The target is an S24 family peptidase from an Alphaproteobacteria bacterium, and the sequence shown may be a single domain of it. The site combines a loop, a neighboring stretch of strands and a short helix, with exposed hydrophobic side chains set among charged ones.

Target sequence: MTGTEPIPVRSAARGGGDQEMFLEDGPIGYTPRPSNLNGVRGAYAIYMIGDSMEPRYQQGWLLHVNPFKPAIRGRDVVVYKKDKAALIKQFVGWERDALVLRQLNPARELKIPREEVAEVHLVVGVDQEG

The starting design is a 63-residue minibinder that lays two helices and their connecting loop against this site.

Starting sequence: MSEKELVLESLREQLEFAKKIKDKEQRKHFLNWMKSAVEESTKEYGASEEFDEIMEKIIEALK

Backbone model:
């Protein structure tokens, strides 16, 4: 394994409110590895579900994710909650009691209570053609 | 600010966030993830005193 192999495309189904999604077992396919994910173990892609990040991301665009690159203010993240829900939002910051996020459509700030946050992965690219 | 500086800012804030997680297993999971994130950041931006300092604090918090 050279870290240049295709990356898995994770499957998700919309469920719950606030455009949450739930990852399903196993990948639904593979996509060419973007160069900024070379050597990144666990790198993956996931389709944008819902319209909360329009116009930045359209539903069905394929997002590239680095699970080990820290959240960066102004960049976008995939947030995994303890109950297995996931969200794709803009990262705002870490507060004492909450992870602060922003969605673009409708524009609003969201706070995820500290105890509900499991993992936060950085979106590092997008492929509009999938 | 450089991307490295934004990463350092985020890691420092994230560490204080993680240290306050009440559930011990969740806190350990999050802190172990942070160790991997610092390792990847070191590979991307180069070794530095700032990343070493954060790693030391993560390890101390895991005790």
């Amino acid at each position: 394994m050279t870290g240049t192999e295709p990356i898995p495309v994770r499957s998700a189904a919309r469920g719950g409110g606030d455009q949450e999604m739930f990852l399903e077992d196993g990948p639904i396919g593979y996509t060419p590895r973007p160069s900024n994910l070379n050597g990144v173990r666990g790198a993956y892609a996931i389709y944008m579900i819902g319209d909360s990040m329009e116009p930045r991301y359209q539903q069905g665009w394929l997002l590239h994710v680095n699970p080990f690159k820290p959240a960066i203010r102004g960049r976008d993240v995939v947030v995994y909650k303890k109950d297995k829900a996931a969200l794709i939002k803009q990262f705002v910051g870490w507060e004492r009691d909450a992870l602060v996020l922003r969605q673009l459509n409708p524009a609003r700030e969201l706070k995820i209570p500290r105890e509900e946050v499991a993992e936060v992965h950085l979106v590092v690219g997008v492929d509009q053609e999938g | 600010m450089s991307e490295k500086e934004l990463v350092l800012e985020s890691l420092r804030e994230q560490l204080e966030f993680a240290k306050k997680i009440k559930d011990k297993e969740q806190r350990k999971h999050f802190l172990n993830w942070m160790k991997s994130a610092v390792e990847e950041s070191t590979k991307e931006y180069g070794a530095s005193e700032e990343f070493d300092e954060i790693m030391e604090k993560i390890i101390e918090a895991l005790k």

All structures and binding outcomes here are computed predictions, and none has been measured. Every mutation is made in the binder, and each trial is compared with the current lead, initially the starting design.

## Trial 1: Positions 37 and 44

What does Ala37→Leu/Glu44→Arg do in the second helix?

Result: The variant ranks far lower and is dropped. In the lead, Ala37 grazes the target's Phe68 and Pro70, and Glu44 forms a salt bridge with its Lys69. The variant has no reliable predicted pose. Arginine may repel that lysine, but the mutations cannot be judged separately.

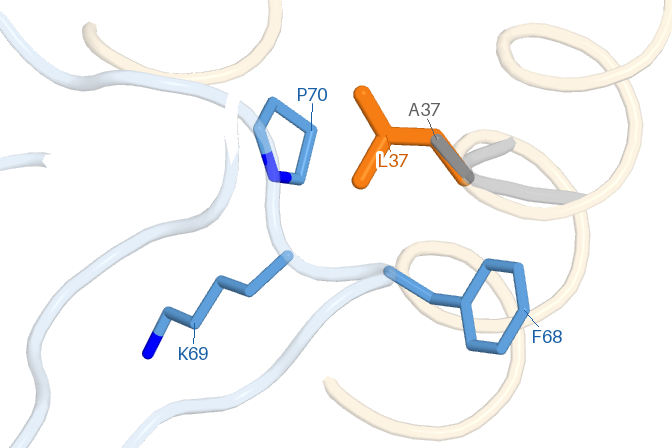
Ala37→Leu overlaid on the lead's pose near Phe68, Lys69 and Pro70, with the old side chain gray, the new one orange and target residues blue. Each close-up shows one of several predicted models, with close polar atoms joined by dashes; the text counts only contacts that most of the models share.

## Trial 2: Positions 14 and 17

How does Gln14→His/Phe17→Lys fare in the first helix?

Result: It is much less likely to bind, by the model, and the lead stays. Gln14 rests on the target's Trp94, while Phe17 lies against Trp94, Ala98, Leu99, Arg114 and Val117. The variant cannot be placed confidently. A charge on this largely hydrophobic patch is a plausible cause, though histidine may contribute.

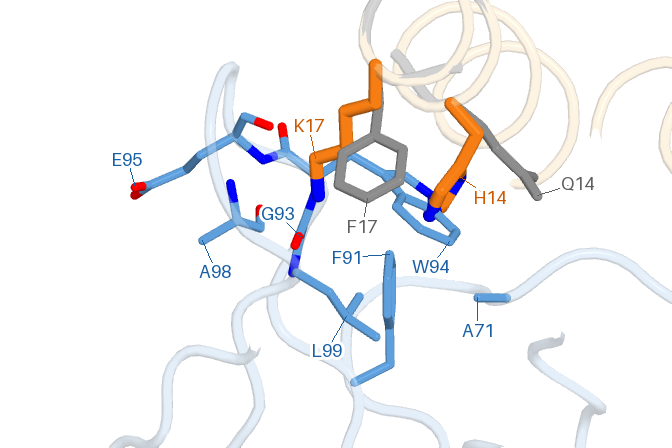
Gln14→His/Phe17→Lys overlaid on the lead's pose near the target's Ala71, Trp94, Ala98 and Leu99.

## Trial 3: Position 36

What follows from Ser36→Gly in the second helix?

Result: The mutation is predicted to stabilize the complex and is carried forward. Serine packs against the target's Phe68, whereas glycine only brushes Phe68 and Arg41. The binder's Trp33 gains the target's Val120, while the binder's Phe30 loses Val117 and Ala118. The helix may settle differently, but these contacts do not clearly explain the gain.

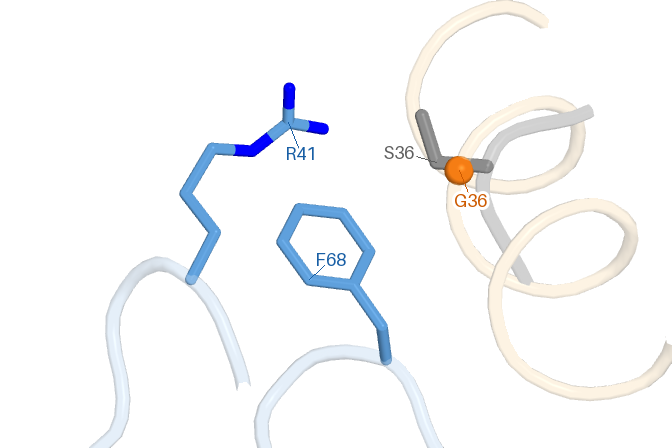
Ser36→Gly beside the target's Arg41 and Phe68.

## Trial 4: Position 17

How does Phe17→Met compare?

Result: It is predicted to bind worse and is set aside. Methionine keeps the target's Trp94 and Arg114 but misses Ala98 and Val117. The binder's Glu13 also leaves Trp94, and hydrogen bonds from its Lys22 and Gln26 disappear. A flexible chain probably covers this patch less well than a broad ring.

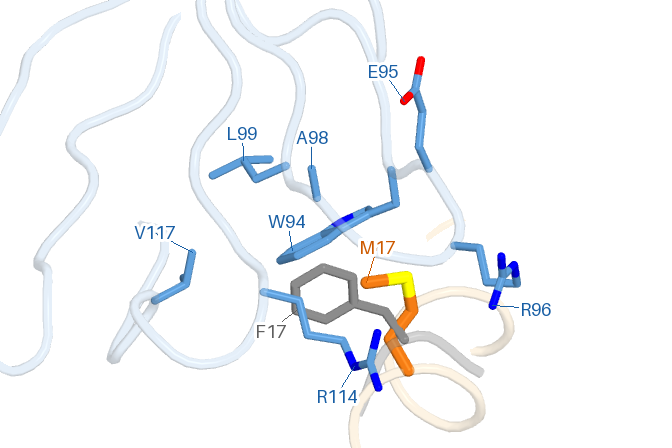
Phe17→Met among the target's Trp94, Ala98, Arg114 and Val117.

## Trial 5: Position 26

What happens with Gln26→Leu, early in the second helix?

Result: The variant is predicted to bind better and becomes the current lead. Leucine gives up glutamine's hydrogen bonds to the target backbone at Arg114, Glu115 and Val117, keeps the packing on Lys82 and Glu115, and adds Ala118. The binder's His29 also reaches Ala118, and its Asp23 gains a salt bridge to Lys82 and a backbone hydrogen bond to Glu115. Snug nonpolar packing may outweigh the lost bonds.

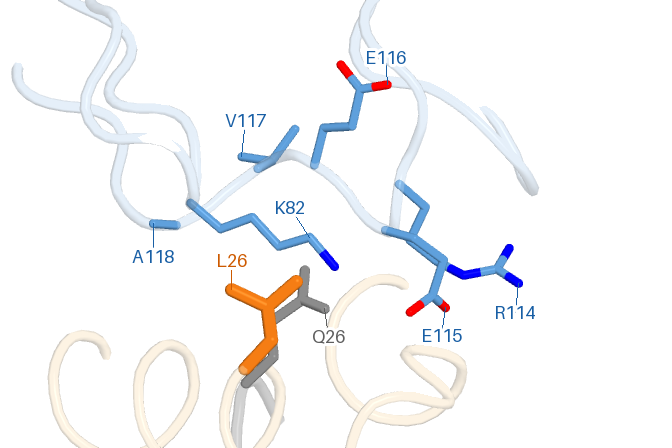
Gln26→Leu near the target's Lys82, Glu115 and Ala118.

## Trial 6: Position 3

What is the effect of Glu3→Lys, near the binder's N-terminus?

Result: It is predicted to destabilize the complex and is not kept. Glutamate pairs with the target's Lys69, but lysine finds no lasting partner. The binder's Val7 loses the target's Ile72, although the binder's Glu13 gains a salt bridge to Arg73. Positive charge is probably unwelcome near the target's Lys69 and Arg75.

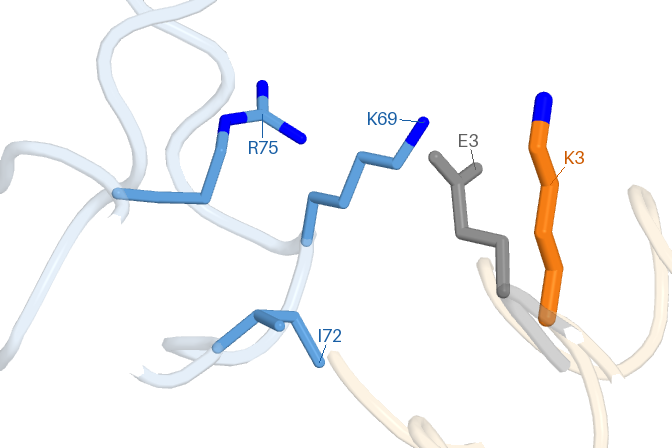
Glu3→Lys near the target's Lys69, Ile72 and Arg75.

## Trial 7: Position 26

Where does Leu26→Tyr rank?

Result: It ranks far lower, so leucine stays. Tyrosine still touches the target's Lys82 and Glu115, but trades Ala118 for packing and a backbone hydrogen bond at Val117. The binder's Asp23, His29 and Ala37 lose contacts with the target's Glu115, Ala118 and Phe68, respectively. The ring may be too bulky to let the helix seat properly.

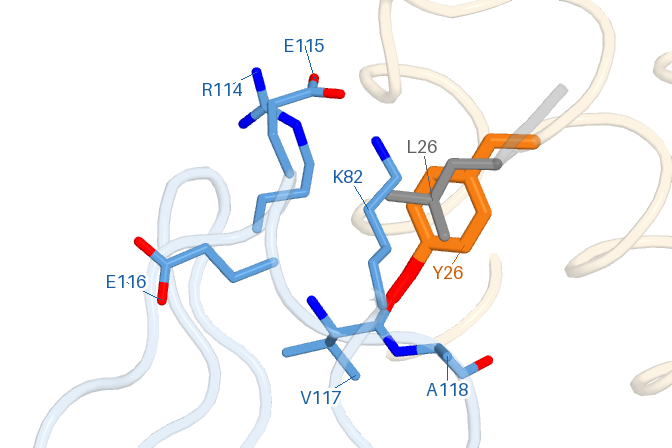
Leu26→Tyr near the target's Lys82, Glu115, Val117 and Ala118.

## Trial 8: Positions 3 and 7

What does Glu3→Asp/Val7→Leu do to the first helix's fit?

Result: Predicted binding is much worse, and the pair is discarded. Aspartate does not hold glutamate's salt bridge to the target's Lys69. Leucine keeps valine's contact with the target's Pro70 but loses Ile72, and the binder's Ala37 leaves Phe68. A shorter acid, a larger hydrophobe or both may disturb the fit along this loop.

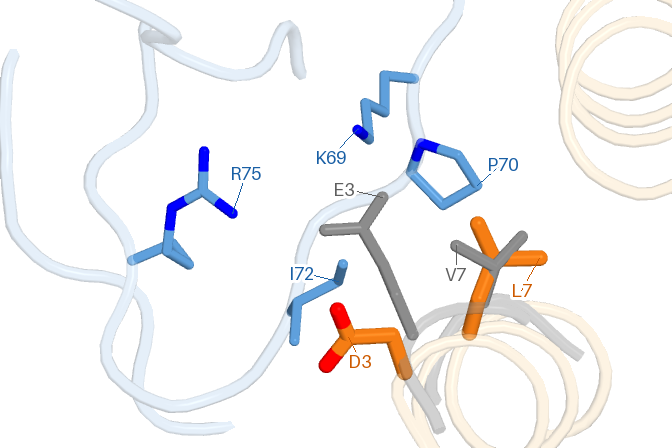
Glu3→Asp/Val7→Leu beside the target's Lys69, Pro70 and Ile72.

## Trial 9: Position 11

How does the model treat Leu11→Val?

Result: The ranking is essentially unchanged, and the lead stands. Both side chains rest on the target's Pro70, suggesting that a smaller hydrophobe suffices. The binder's Lys43 loses a hydrogen bond to the backbone of the target's Gly39, at no evident cost.

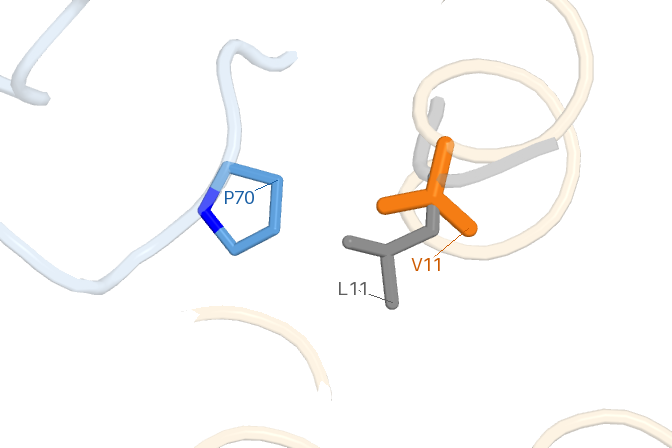
Leu11→Val against the target's Pro70.

## Trial 10: Positions 3 and 14

What comes of Glu3→Asp/Gln14→Tyr?

Result: It is predicted to bind about as well and is not adopted. This time aspartate keeps the salt bridge to the target's Lys69. Tyrosine retains Trp94, adds the target's Pro70 and Ala71, and hydrogen-bonds to the Ala71 backbone. The binder's Glu13 gains Arg73, but its Val7, Phe17 and Phe30 lose the target's Ile72, Leu99 and Trp94, respectively. Gains and losses may cancel.

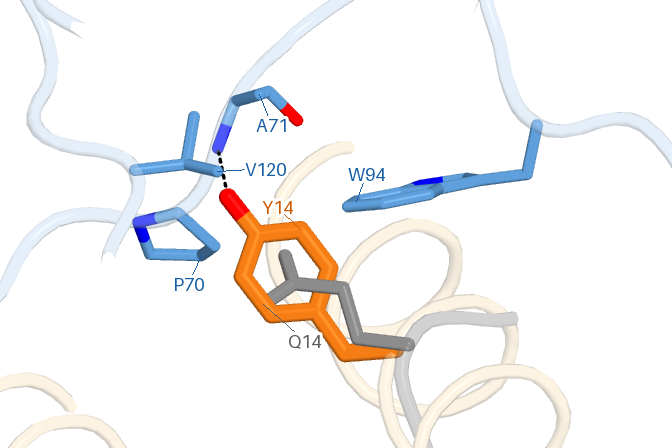
Gln14→Tyr among the target's Pro70, Ala71 and Trp94.

## Trial 11: Positions 14 and 22

How does Gln14→His/Lys22→Met fare?

Result: It ranks about level with the lead, which stays. Histidine makes the same contacts as tyrosine did, while methionine, in the binder's loop, keeps the backbone hydrogen bond to the target's Glu115 and adds packing there. Among other shifts, the binder's Glu13 and Phe30 lose the target's Trp94. Histidine's acceptance here points to Phe17→Lys as the likelier problem in trial 2.

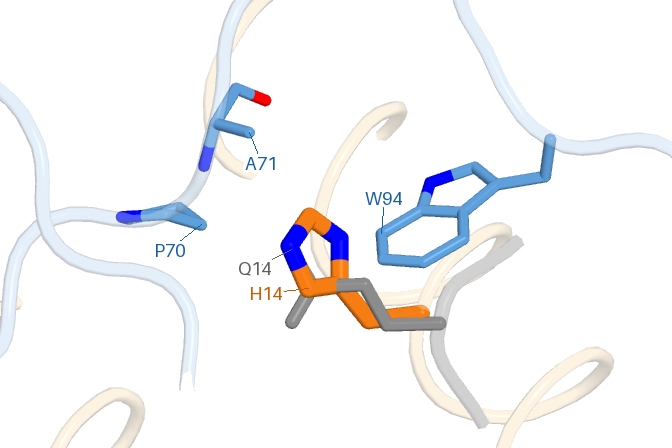
Gln14→His among the target's Pro70, Ala71 and Trp94.

## Trial 12: Positions 11 and 26

What does Leu11→Gly/Leu26→Lys do?

Result: By the model, it is far less likely to bind, and it is dropped. In the lead, Leu11 covers the target's Pro70, and Leu26 meets its Lys82, Glu115 and Ala118. No dependable pose emerges for the variant. Glycine removes packing and may loosen the helix, while lysine may repel Lys82; either could be responsible.

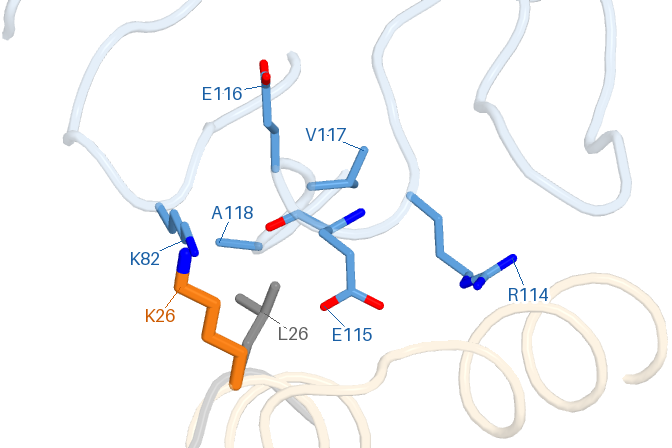
Leu26→Lys overlaid on the lead's pose near the target's Lys82, Glu115 and Ala118.

## Trial 13: Positions 14 and 20

What is the outcome of Gln14→Ala/Lys20→Gly in the first helix?

Result: The pair is predicted to stabilize the complex, giving a new lead. Alanine still touches the target's Trp94, to which the binder's Ser10 gains a hydrogen bond. Glycine sheds lysine's packing on the target's Arg96 and Arg114 but keeps the backbone hydrogen bond to Arg114. Less charge repulsion or alanine's preference for helices could help, but neither mutation is tested alone.

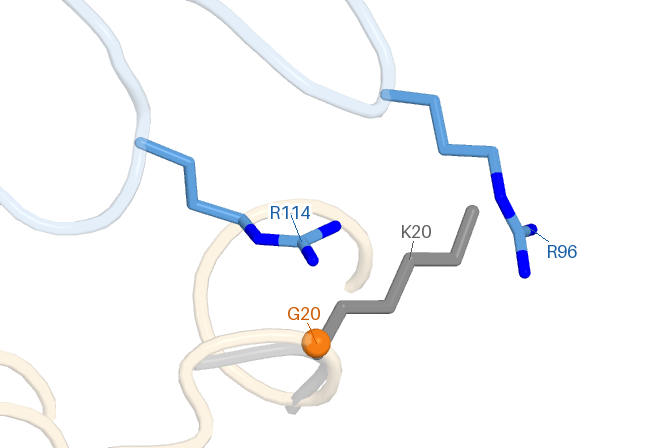
Lys20→Gly beside the target's Arg96 and Arg114.

## Trial 14: Positions 9 and 13

How does Glu9→Val/Glu13→Met compare?

Result: It ranks far lower and is rejected. In the lead, Glu9 forms a salt bridge with the target's Arg73, and Glu13 lies against its Trp94. The variant's placement is too uncertain to read contacts from. Removing both acids near that arginine may cost favorable electrostatics.

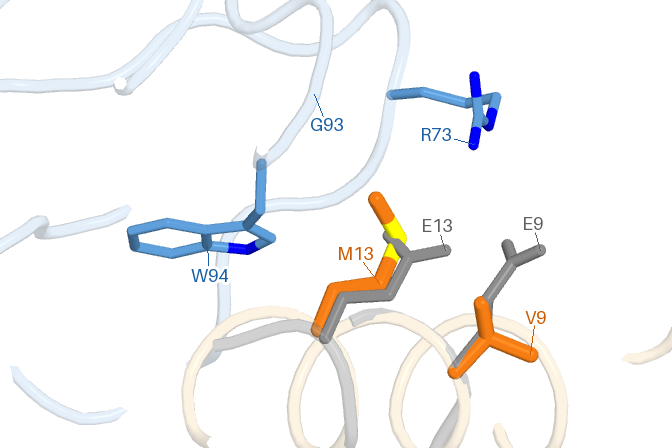
Glu9→Val/Glu13→Met overlaid on the lead's pose near the target's Arg73 and Trp94.

## Trial 15: Positions 3 and 10

What follows from Glu3→Gly/Ser10→Val?

Result: Predicted binding hardly changes, so the lead remains. Glycine loses glutamate's contacts with the target's Lys69, Arg75 and Ile72. Valine replaces serine's hydrogen bonds to the target's Ala71 backbone and Trp94 with packing on Ile72. The binder's Val7 loses Ile72 and its Glu9 loses Arg73, while its Glu40 gains the target's Asn66 and Lys69. The lost polar contacts seem replaceable, at least in this combination.

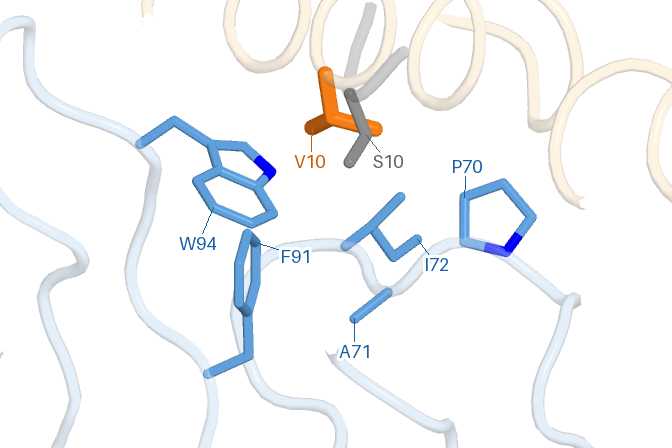
Ser10→Val near the target's Ala71, Ile72 and Trp94.

## Trial 16: Position 17

What does Phe17→Asp do?

Result: It is predicted to destabilize the complex greatly, and phenylalanine stays. Aspartate touches the target's Trp94 and Arg114 but loses Ala98, Leu99 and Val117, and the binder's Ser10 loses its hydrogen bond to Trp94. Despite the nearby arginine, a short, charged side chain appears ill suited to this hydrophobic surface.

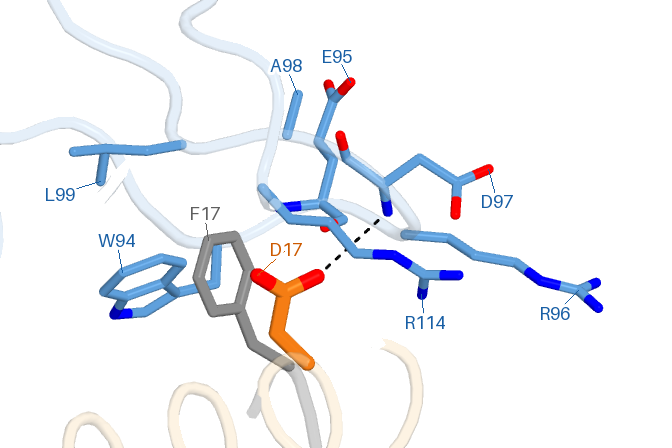
Phe17→Asp among the target's Trp94, Ala98, Leu99 and Arg114.

## Trial 17: Position 21

Where does Ile21→Met, in the binder's loop, rank?

Result: It ranks about the same and is not carried forward. Methionine leans on the target's Arg114 as isoleucine does, so the exact shape seems to matter little here.

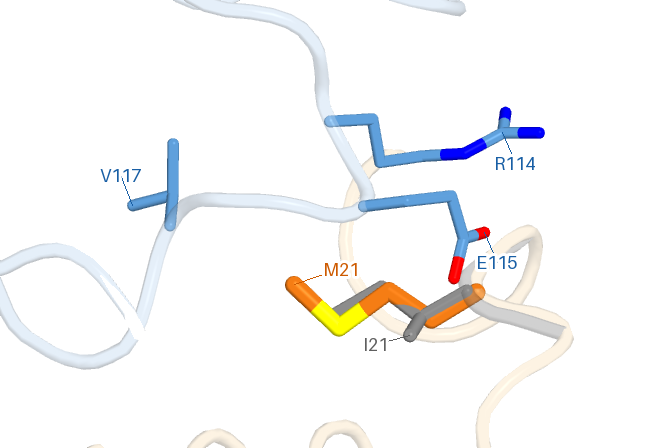
Ile21→Met beside the target's Arg114 and Glu115.

## Trial 18: Positions 21 and 37

What happens with Ile21→Ser/Ala37→Glu?

Result: The variant is about as likely to bind, by the model, and the lead is retained. Serine keeps contact with the target's Arg114 and adds a hydrogen bond to its Glu115. Glutamate packs against the target's Phe68 and Pro70, which alanine only skims. Position 37 apparently has room, so size alone probably does not explain trial 1.

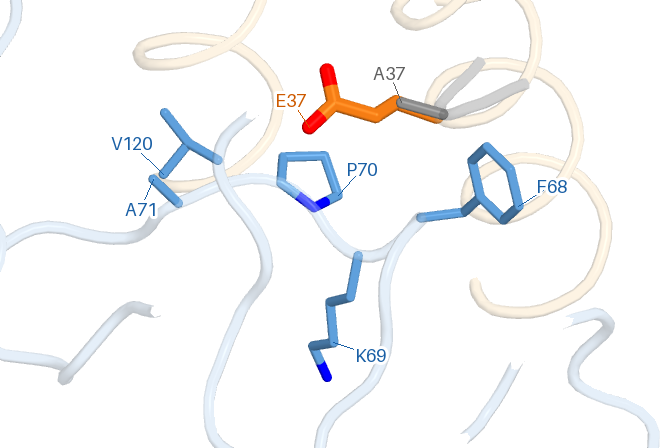
Ala37→Glu against the target's Phe68 and Pro70.

## The final design

The best design comes from trial 13 and carries Gln14→Ala/Lys20→Gly/Gln26→Leu/Ser36→Gly. It ranks far higher than the starting design, and its interface is predicted with confidence.

Final sequence: MSEKELVLESLREALEFAKGIKDKELRKHFLNWMKGAVEESTKEYGASEEFDEIMEKIIEALK

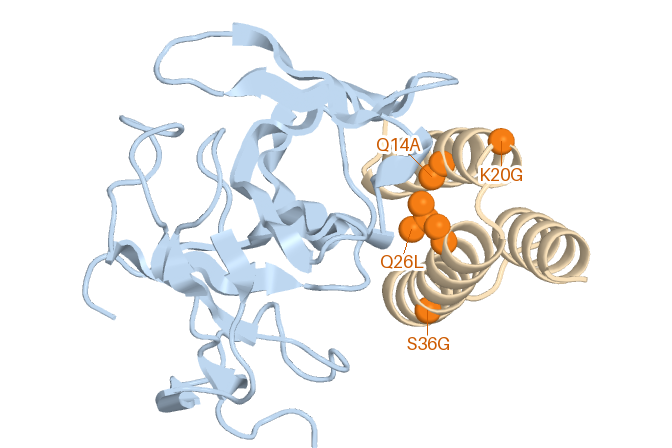
The final complex, with the target pale blue, the binder pale orange and the side chains that differ from the start as orange spheres.

## What this target wants

The predictions favor hydrophobic residues of well-matched shape at binder positions 17 and 26. Phenylalanine at 17 covers the patch around the target's Trp94 and outranks methionine and aspartate. Leucine at 26 fits against the target's Lys82, Glu115 and Ala118, outranking glutamine and tyrosine. The binder's Val7, Leu11, Phe30 and Trp33 extend this packing, though the last two are never varied.

Small residues are favored at binder position 36, and at 14 and 20 when changed together. Larger rings at 14 add contacts without a predicted gain in the pairs tried, and position 21 appears tolerant.

Around the edge, the predictions favor keeping binder acids near the target's Lys69, Arg73 and Arg75, although individual salt bridges can be dispensable. They argue against lysine at position 3, charge at 17 and a bulky ring at 26. On the weaker evidence of paired mutations, they also discourage leucine at 7, arginine at 44, and removing Glu9 and Glu13 together.